Substitutions in a minibinder against an ArsR family regulator

The surface covered by the binder was a largely hydrophobic patch, built mostly from helices and bordered by charged side chains and loops. It belongs to an ArsR family bacterial regulatory protein from Pseudomonadota. All structures and binding effects described here were computed, and only experiments could confirm them.

Target sequence: MISAYRSDIPPEWLHLSHVFAALGDEERQRILLLFEPGAPLNASDIARASTLSRTTVSHHLKLLCDAGILERSRHGREIHFRLCAAALIGHLKSVIDYLEDHR

Starting binder sequence: SESEKQDLRDIFSFFDAAFEVQKKSLSPAEIYFELAKELKKLGKKAKNEELKSIFYSAADRLFEIGKRYEEENS

Predicted starting complex, target first:
């Protein structure tokens, strides 16, 4: 009984930890709020609009891309980032569906 | 747009709540009840109809899951 009881996060949440980690950071949320529809930003744009170093911004952008929240594209020698709101809604639905399907 | 940014803030609020619940030492039933409560609040506030539907539907489903855990443990 005691050894079988777990008071921590349900196991199904562990599969989505990378999405939670990416979105559960206040600075990354502030970065995401800089985006406007159809208006990509590069790391320099974001660093100028924030209090963060270029290196810190690049780290956050990598995490957001790895989580599928930002879309990355190359335009010449620059890398541009674009927020896909539909992908974020898809992640929300996936988390909820996963929680409902714990059989 | 400002409405799109509000939609993002609503989504962030769910993930923030889920992250905070993750840090607590809660029973399975309590986790589902807390998340259902937050989802209901978000459904009430949301102006985006797709998000509103998602939040309310999820709140109902998670609440029912919480009740199953509670009944099995009582």

The binder had 74 residues in three helices. Its first helix lay across the target's Phe20, Leu33 and Leu92, and its third ran past the target's Lys93, Ile96 and Glu100. Each design was made from the template, meaning the best binder so far, and compared with it.

The first design, Phe12Tyr, changed a ring on the binder's first helix that rested against the target's Gln29, Leu32 and Leu33. It was a poorer predicted binder. No reliable bound arrangement emerged, but a hydroxyl may be hard to accommodate among those leucines.

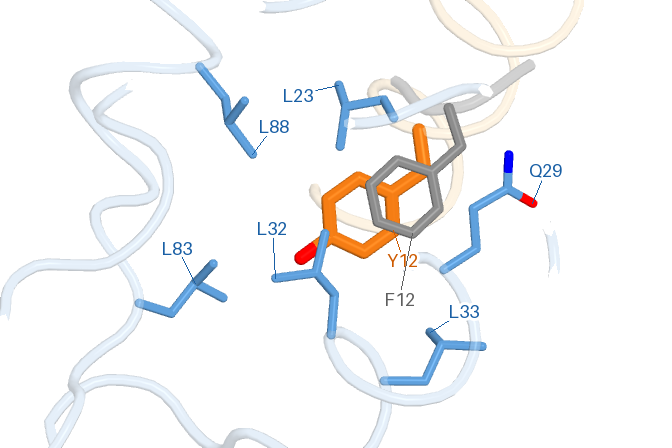
Phe12Tyr near the target's Gln29, Leu32 and Leu33, with the old side chain gray, the new one orange and target residues blue. In every panel, a dashed line is a polar contact in that particular model; the text goes by what most predictions agree on, which may be fewer bonds.

Leu51Met altered a third-helix residue that only grazed the target's Leu92. It came out behind in the prediction. Its placement on the target was uncertain, and the loss of so marginal a contact would hardly explain the result.

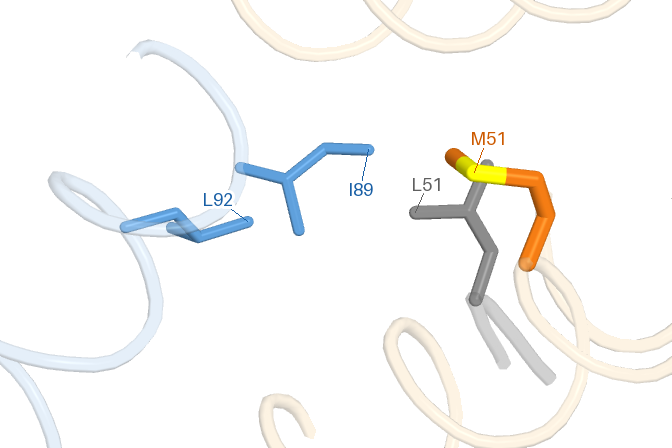
Leu51Met beside the target's Ile89 and Leu92.

Phe14Val replaced a first-helix ring lying on the target's Leu92 and Val95. Predicted affinity fell. The model gave no trustworthy complex, though valine is probably too short to cover the same surface.

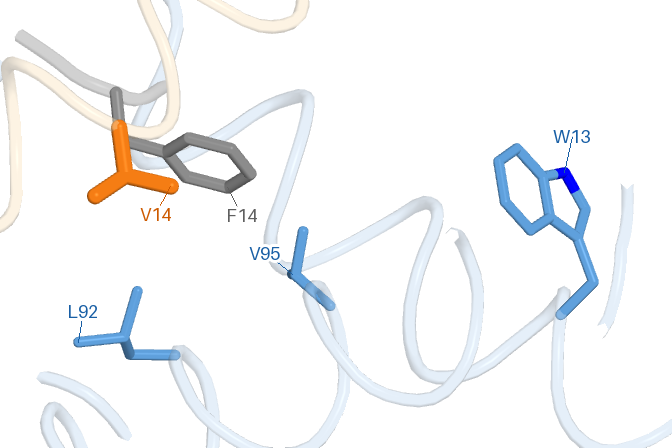
Phe14Val with the target's Trp13, Leu92 and Val95.

Phe12Asn returned to the ring touching the target's Gln29, Leu32 and Leu33. The design ranked worse and could not be placed with confidence. Taken with the tyrosine result, this suggested that the site prefers a wholly nonpolar side chain.

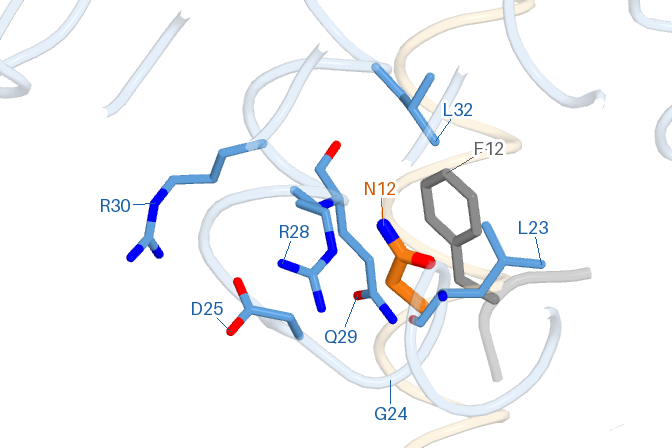
Phe12Asn laid onto the earlier design's pose, near the target's Leu23, Gln29 and Leu32.

Late in the binder's third helix, Arg68Glu reversed the charge of a residue that just brushed the target's His102. The substitution was computed to be favorable, and this design became the template. The glutamate formed a salt bridge with the target's terminal Arg103. The binder's Tyr32 and Tyr69 also settled against that arginine, with Tyr69 hydrogen bonding to its backbone. Complementary charge presumably helped hold the target's tail in place.

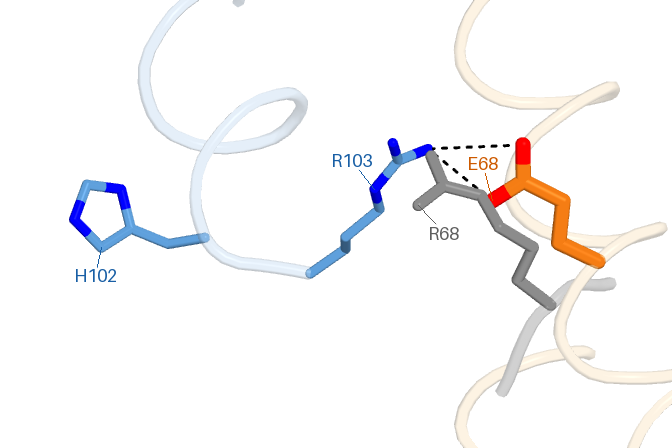
Arg68Glu beside the target's His102 and Arg103.

Phe19Ile changed a first-helix residue in contact with the target's Phe20. It was a better predicted binder and was carried forward. Isoleucine touched the same ring, so any advantage may lie in a more comfortable fit of its branched side chain.

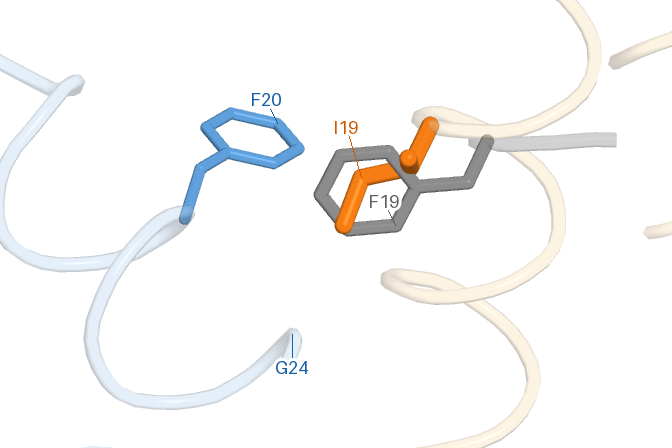
Phe19Ile with the target's Phe20 and Gly24.

Arg61Lys exchanged a third-helix residue that lay against the target's Glu100 and formed a salt bridge with it. Predicted affinity fell sharply. Lysine kept both interactions, although the binder's Leu35 lost touch with the target's Leu99. Positive charge alone was apparently insufficient, perhaps because arginine's broad guanidinium group sets the local geometry better.

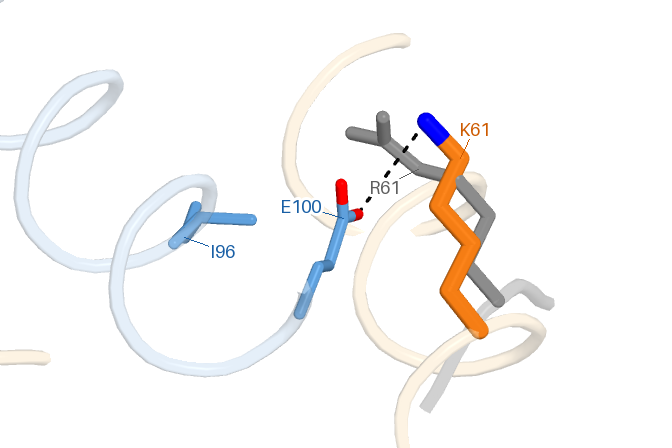
Arg61Lys near the target's Ile96 and Glu100.

Arg9Asp, on the first helix, replaced a long side chain leaning on the target's Leu33. It ranked far worse, with no dependable binding mode. Aspartate lacks arginine's aliphatic stem and would put a negative charge close to the leucine, and either could have contributed.

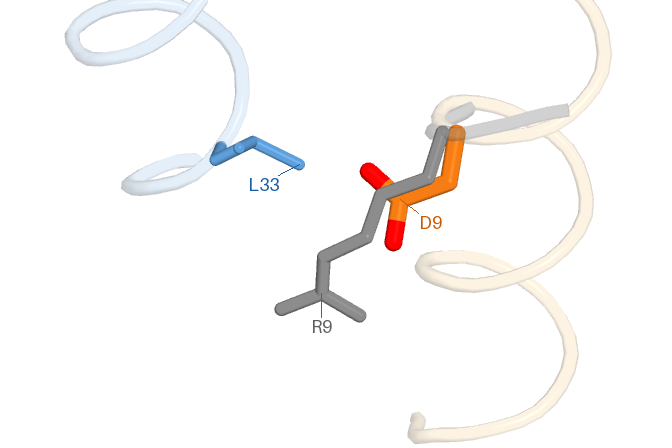
Arg9Asp beside the target's Leu33.

Ala58Phe enlarged a third-helix residue whose methyl group met the target's Ile96. It was computed to be strongly unfavorable. The complex was too uncertain to interpret, but a ring probably cannot fit where the two helices approach so closely.

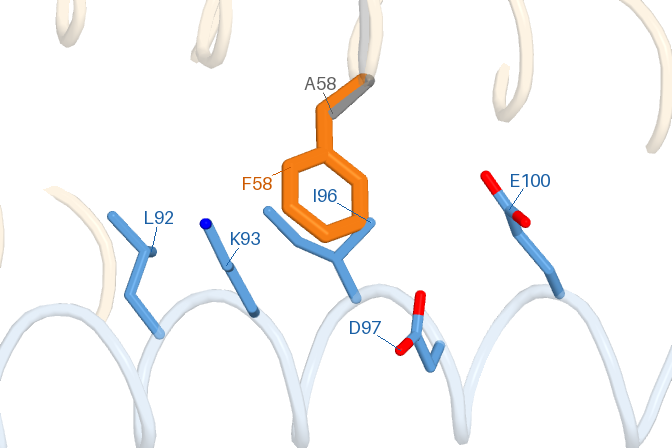
Ala58Phe laid onto the earlier design's pose, near the target's Leu92, Lys93 and Ile96.

Near the start of the binder's first helix, Glu4His replaced an acid that touched the target's Pro37 and sat close to the like charge of its Glu36. This design came out ahead in the prediction and became the template. Histidine kept the proline contact and hydrogen bonded to the backbone of the target's Phe35. That bond and the relief of repulsion seem to have outweighed a cost at the binder's Lys5, which lost its salt bridge to the target's Glu36 and its hydrogen bond to the Leu33 backbone.

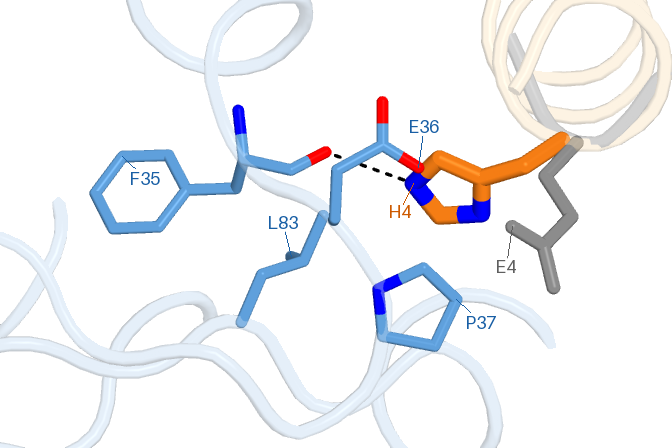
Glu4His with the target's Phe35, Glu36 and Pro37.

Glu72Ile changed a residue at the end of the third helix that had no persistent contact with the target. Predicted affinity was essentially unchanged, and the template was kept. Isoleucine found no lasting partner either, and a contact gained between the binder's Ile11 and the target's Leu88 brought no evident benefit.

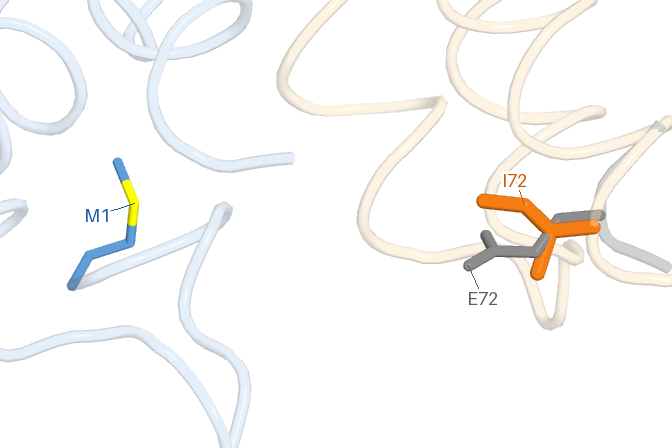
Glu72Ile near the target's Met1.

Leu26Val shortened a residue in the loop after the binder's first helix, also without a steady target contact. It ranked worse. Valine stayed clear of the target too, but the binder's Leu35 came away from the target's Leu99, so the effect may have passed through the binder's own packing.

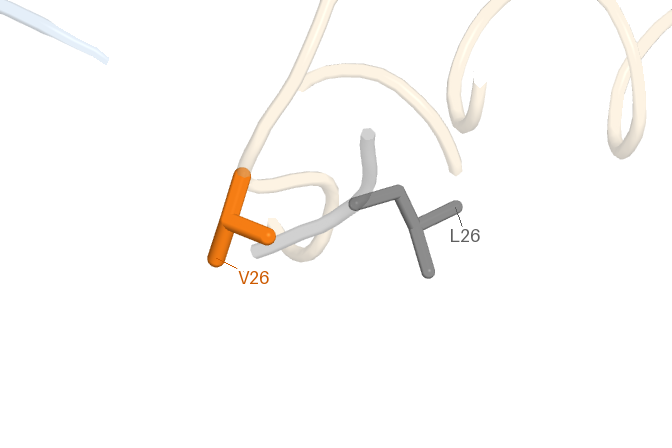
Leu26Val, with no target residue close enough to be drawn.

Ile19Val trimmed a carbon from the binder's isoleucine resting on the target's Phe20. It was a much poorer predicted binder. Valine still reached the ring, so the contacts did not account for the size of the drop. With isoleucine preferred over both phenylalanine and valine, the position appeared sensitive to exact size and shape.

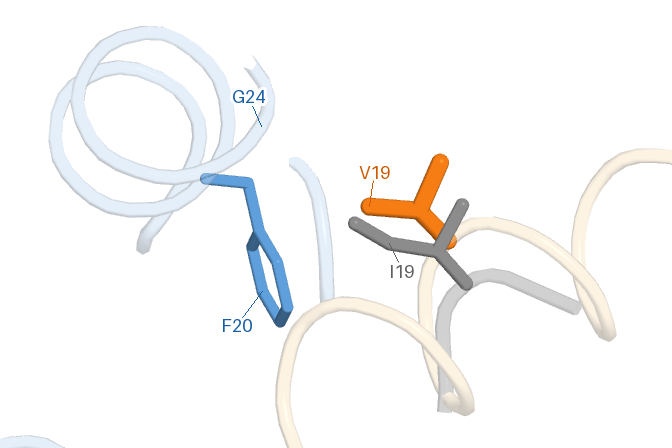
Ile19Val with the target's Phe20 and Gly24.

Ile65Met changed a third-helix residue nestled against the target's Glu100 and Arg103. It came out behind in the prediction. Methionine kept those partners, while the binder's Arg61 and Leu62 picked up the target's Ile96, and Arg61 also paired with its Asp97. However, the binder's Tyr32 and Leu35 lost their hold on the target's Leu99, as did Phe15 on Val95. The more flexible side chain may have let the interface slip.

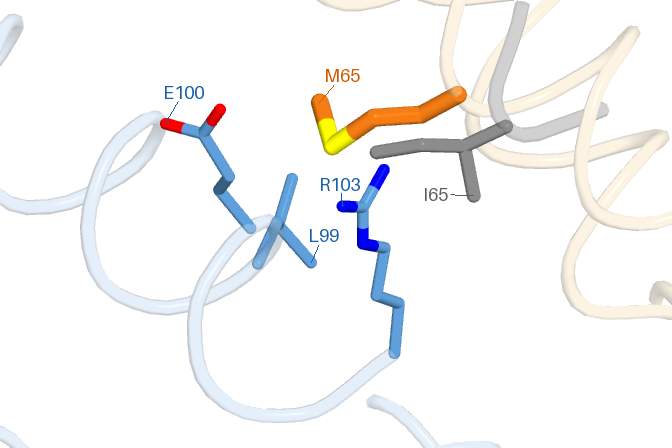
Ile65Met near the target's Leu99, Glu100 and Arg103.

Ala18Val added bulk to a first-helix residue touching the target's Phe20. Predicted affinity rose, and the substitution joined the template. Valine stayed on that ring, and the binder's Ile11 gained the target's Leu88 and Leu92 while its Phe14 reached Ile96. Although the binder's Ile54 left the target's Leu92, the larger side chain probably seated the first helix more snugly.

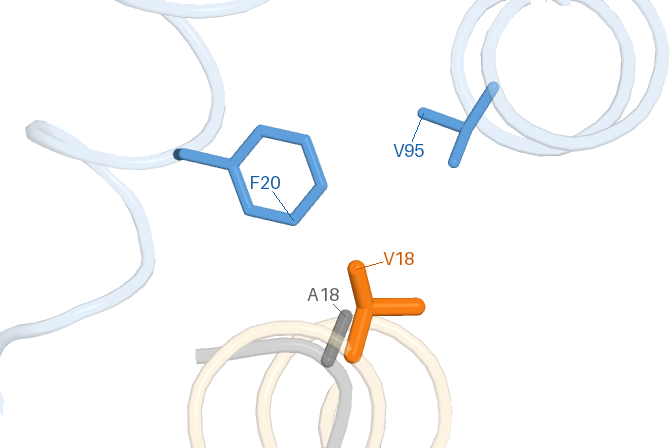
Ala18Val with the target's Phe20 and Val95.

Ala58Leu revisited the binder's alanine facing the target's Ile96. It ranked far worse. Leucine touched the target's Val95 as well as Ile96, but the binder's Phe14 lost both and its Ile11 lost Leu92. New contacts elsewhere, including a restored salt bridge from the binder's Lys5 to the target's Glu36, did not compensate. As with phenylalanine here, crowding was the likely cause.

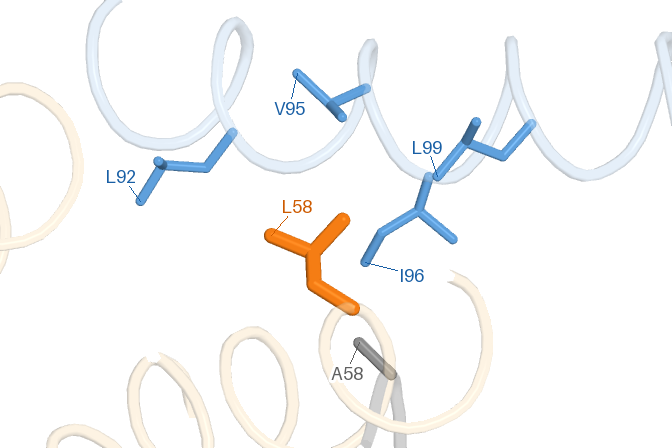
Ala58Leu among the target's Leu92, Val95, Ile96 and Leu99.

Phe14Tyr added a hydroxyl to the binder ring that now covered the target's Leu92, Val95 and Ile96. It was computed to be strongly unfavorable. Tyrosine hydrogen bonded to the Leu92 backbone but gave up Ile96. Despite some gains at the binder's Arg9 and Arg61, its Ile11, Phe15 and Tyr32 lost contacts with the target's Leu88, Val95 and Leu99, respectively. Together with the valine result, this pointed to a site suited to a large, nonpolar side chain.

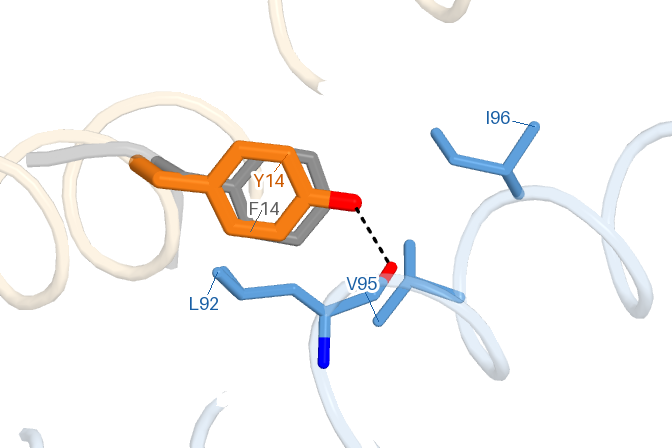
Phe14Tyr with the target's Leu92, Val95 and Ile96.

The best design overall was Glu4His/Ala18Val/Phe19Ile/Arg68Glu. It was a far better predicted binder than the starting sequence, and its interface was modelled with confidence.

Final binder sequence: SESHKQDLRDIFSFFDAVIEVQKKSLSPAEIYFELAKELKKLGKKAKNEELKSIFYSAADRLFEIGKEYEEENS

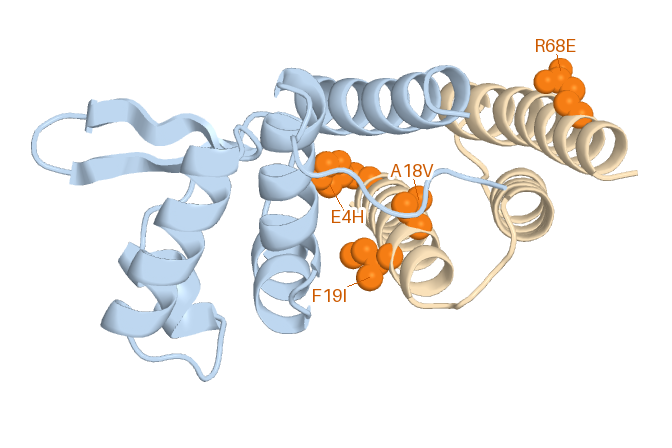
The whole final complex, with the target pale blue, the binder pale orange and side chains differing from the start as orange spheres.

For this target, the predictions favored a hydrophobic center carried by the binder's first helix. Phe12 covered the target's Leu32 and Leu33, Phe14 lay on Leu92, Val95 and Ile96, and the untested Phe15 spanned Phe20, Leu23 and Leu92. Against the target's Phe20, the preferred binder residues were valine at 18 and isoleucine at 19, while position 58 did best as a small alanine opposite Ile96. Around the rim, the predictions favored the binder's His4 beside the target's acidic loop, Arg9 near Leu33, Arg61 paired with Glu100, and Ile65 and Glu68 against Arg103. They argued against polar or smaller groups at binder positions 12 and 14, bulk at 58, and acids at 4 and 9. Even conservative substitutions at 19, 26, 51, 61 and 65 could lower predicted affinity, including where direct contacts were preserved or absent.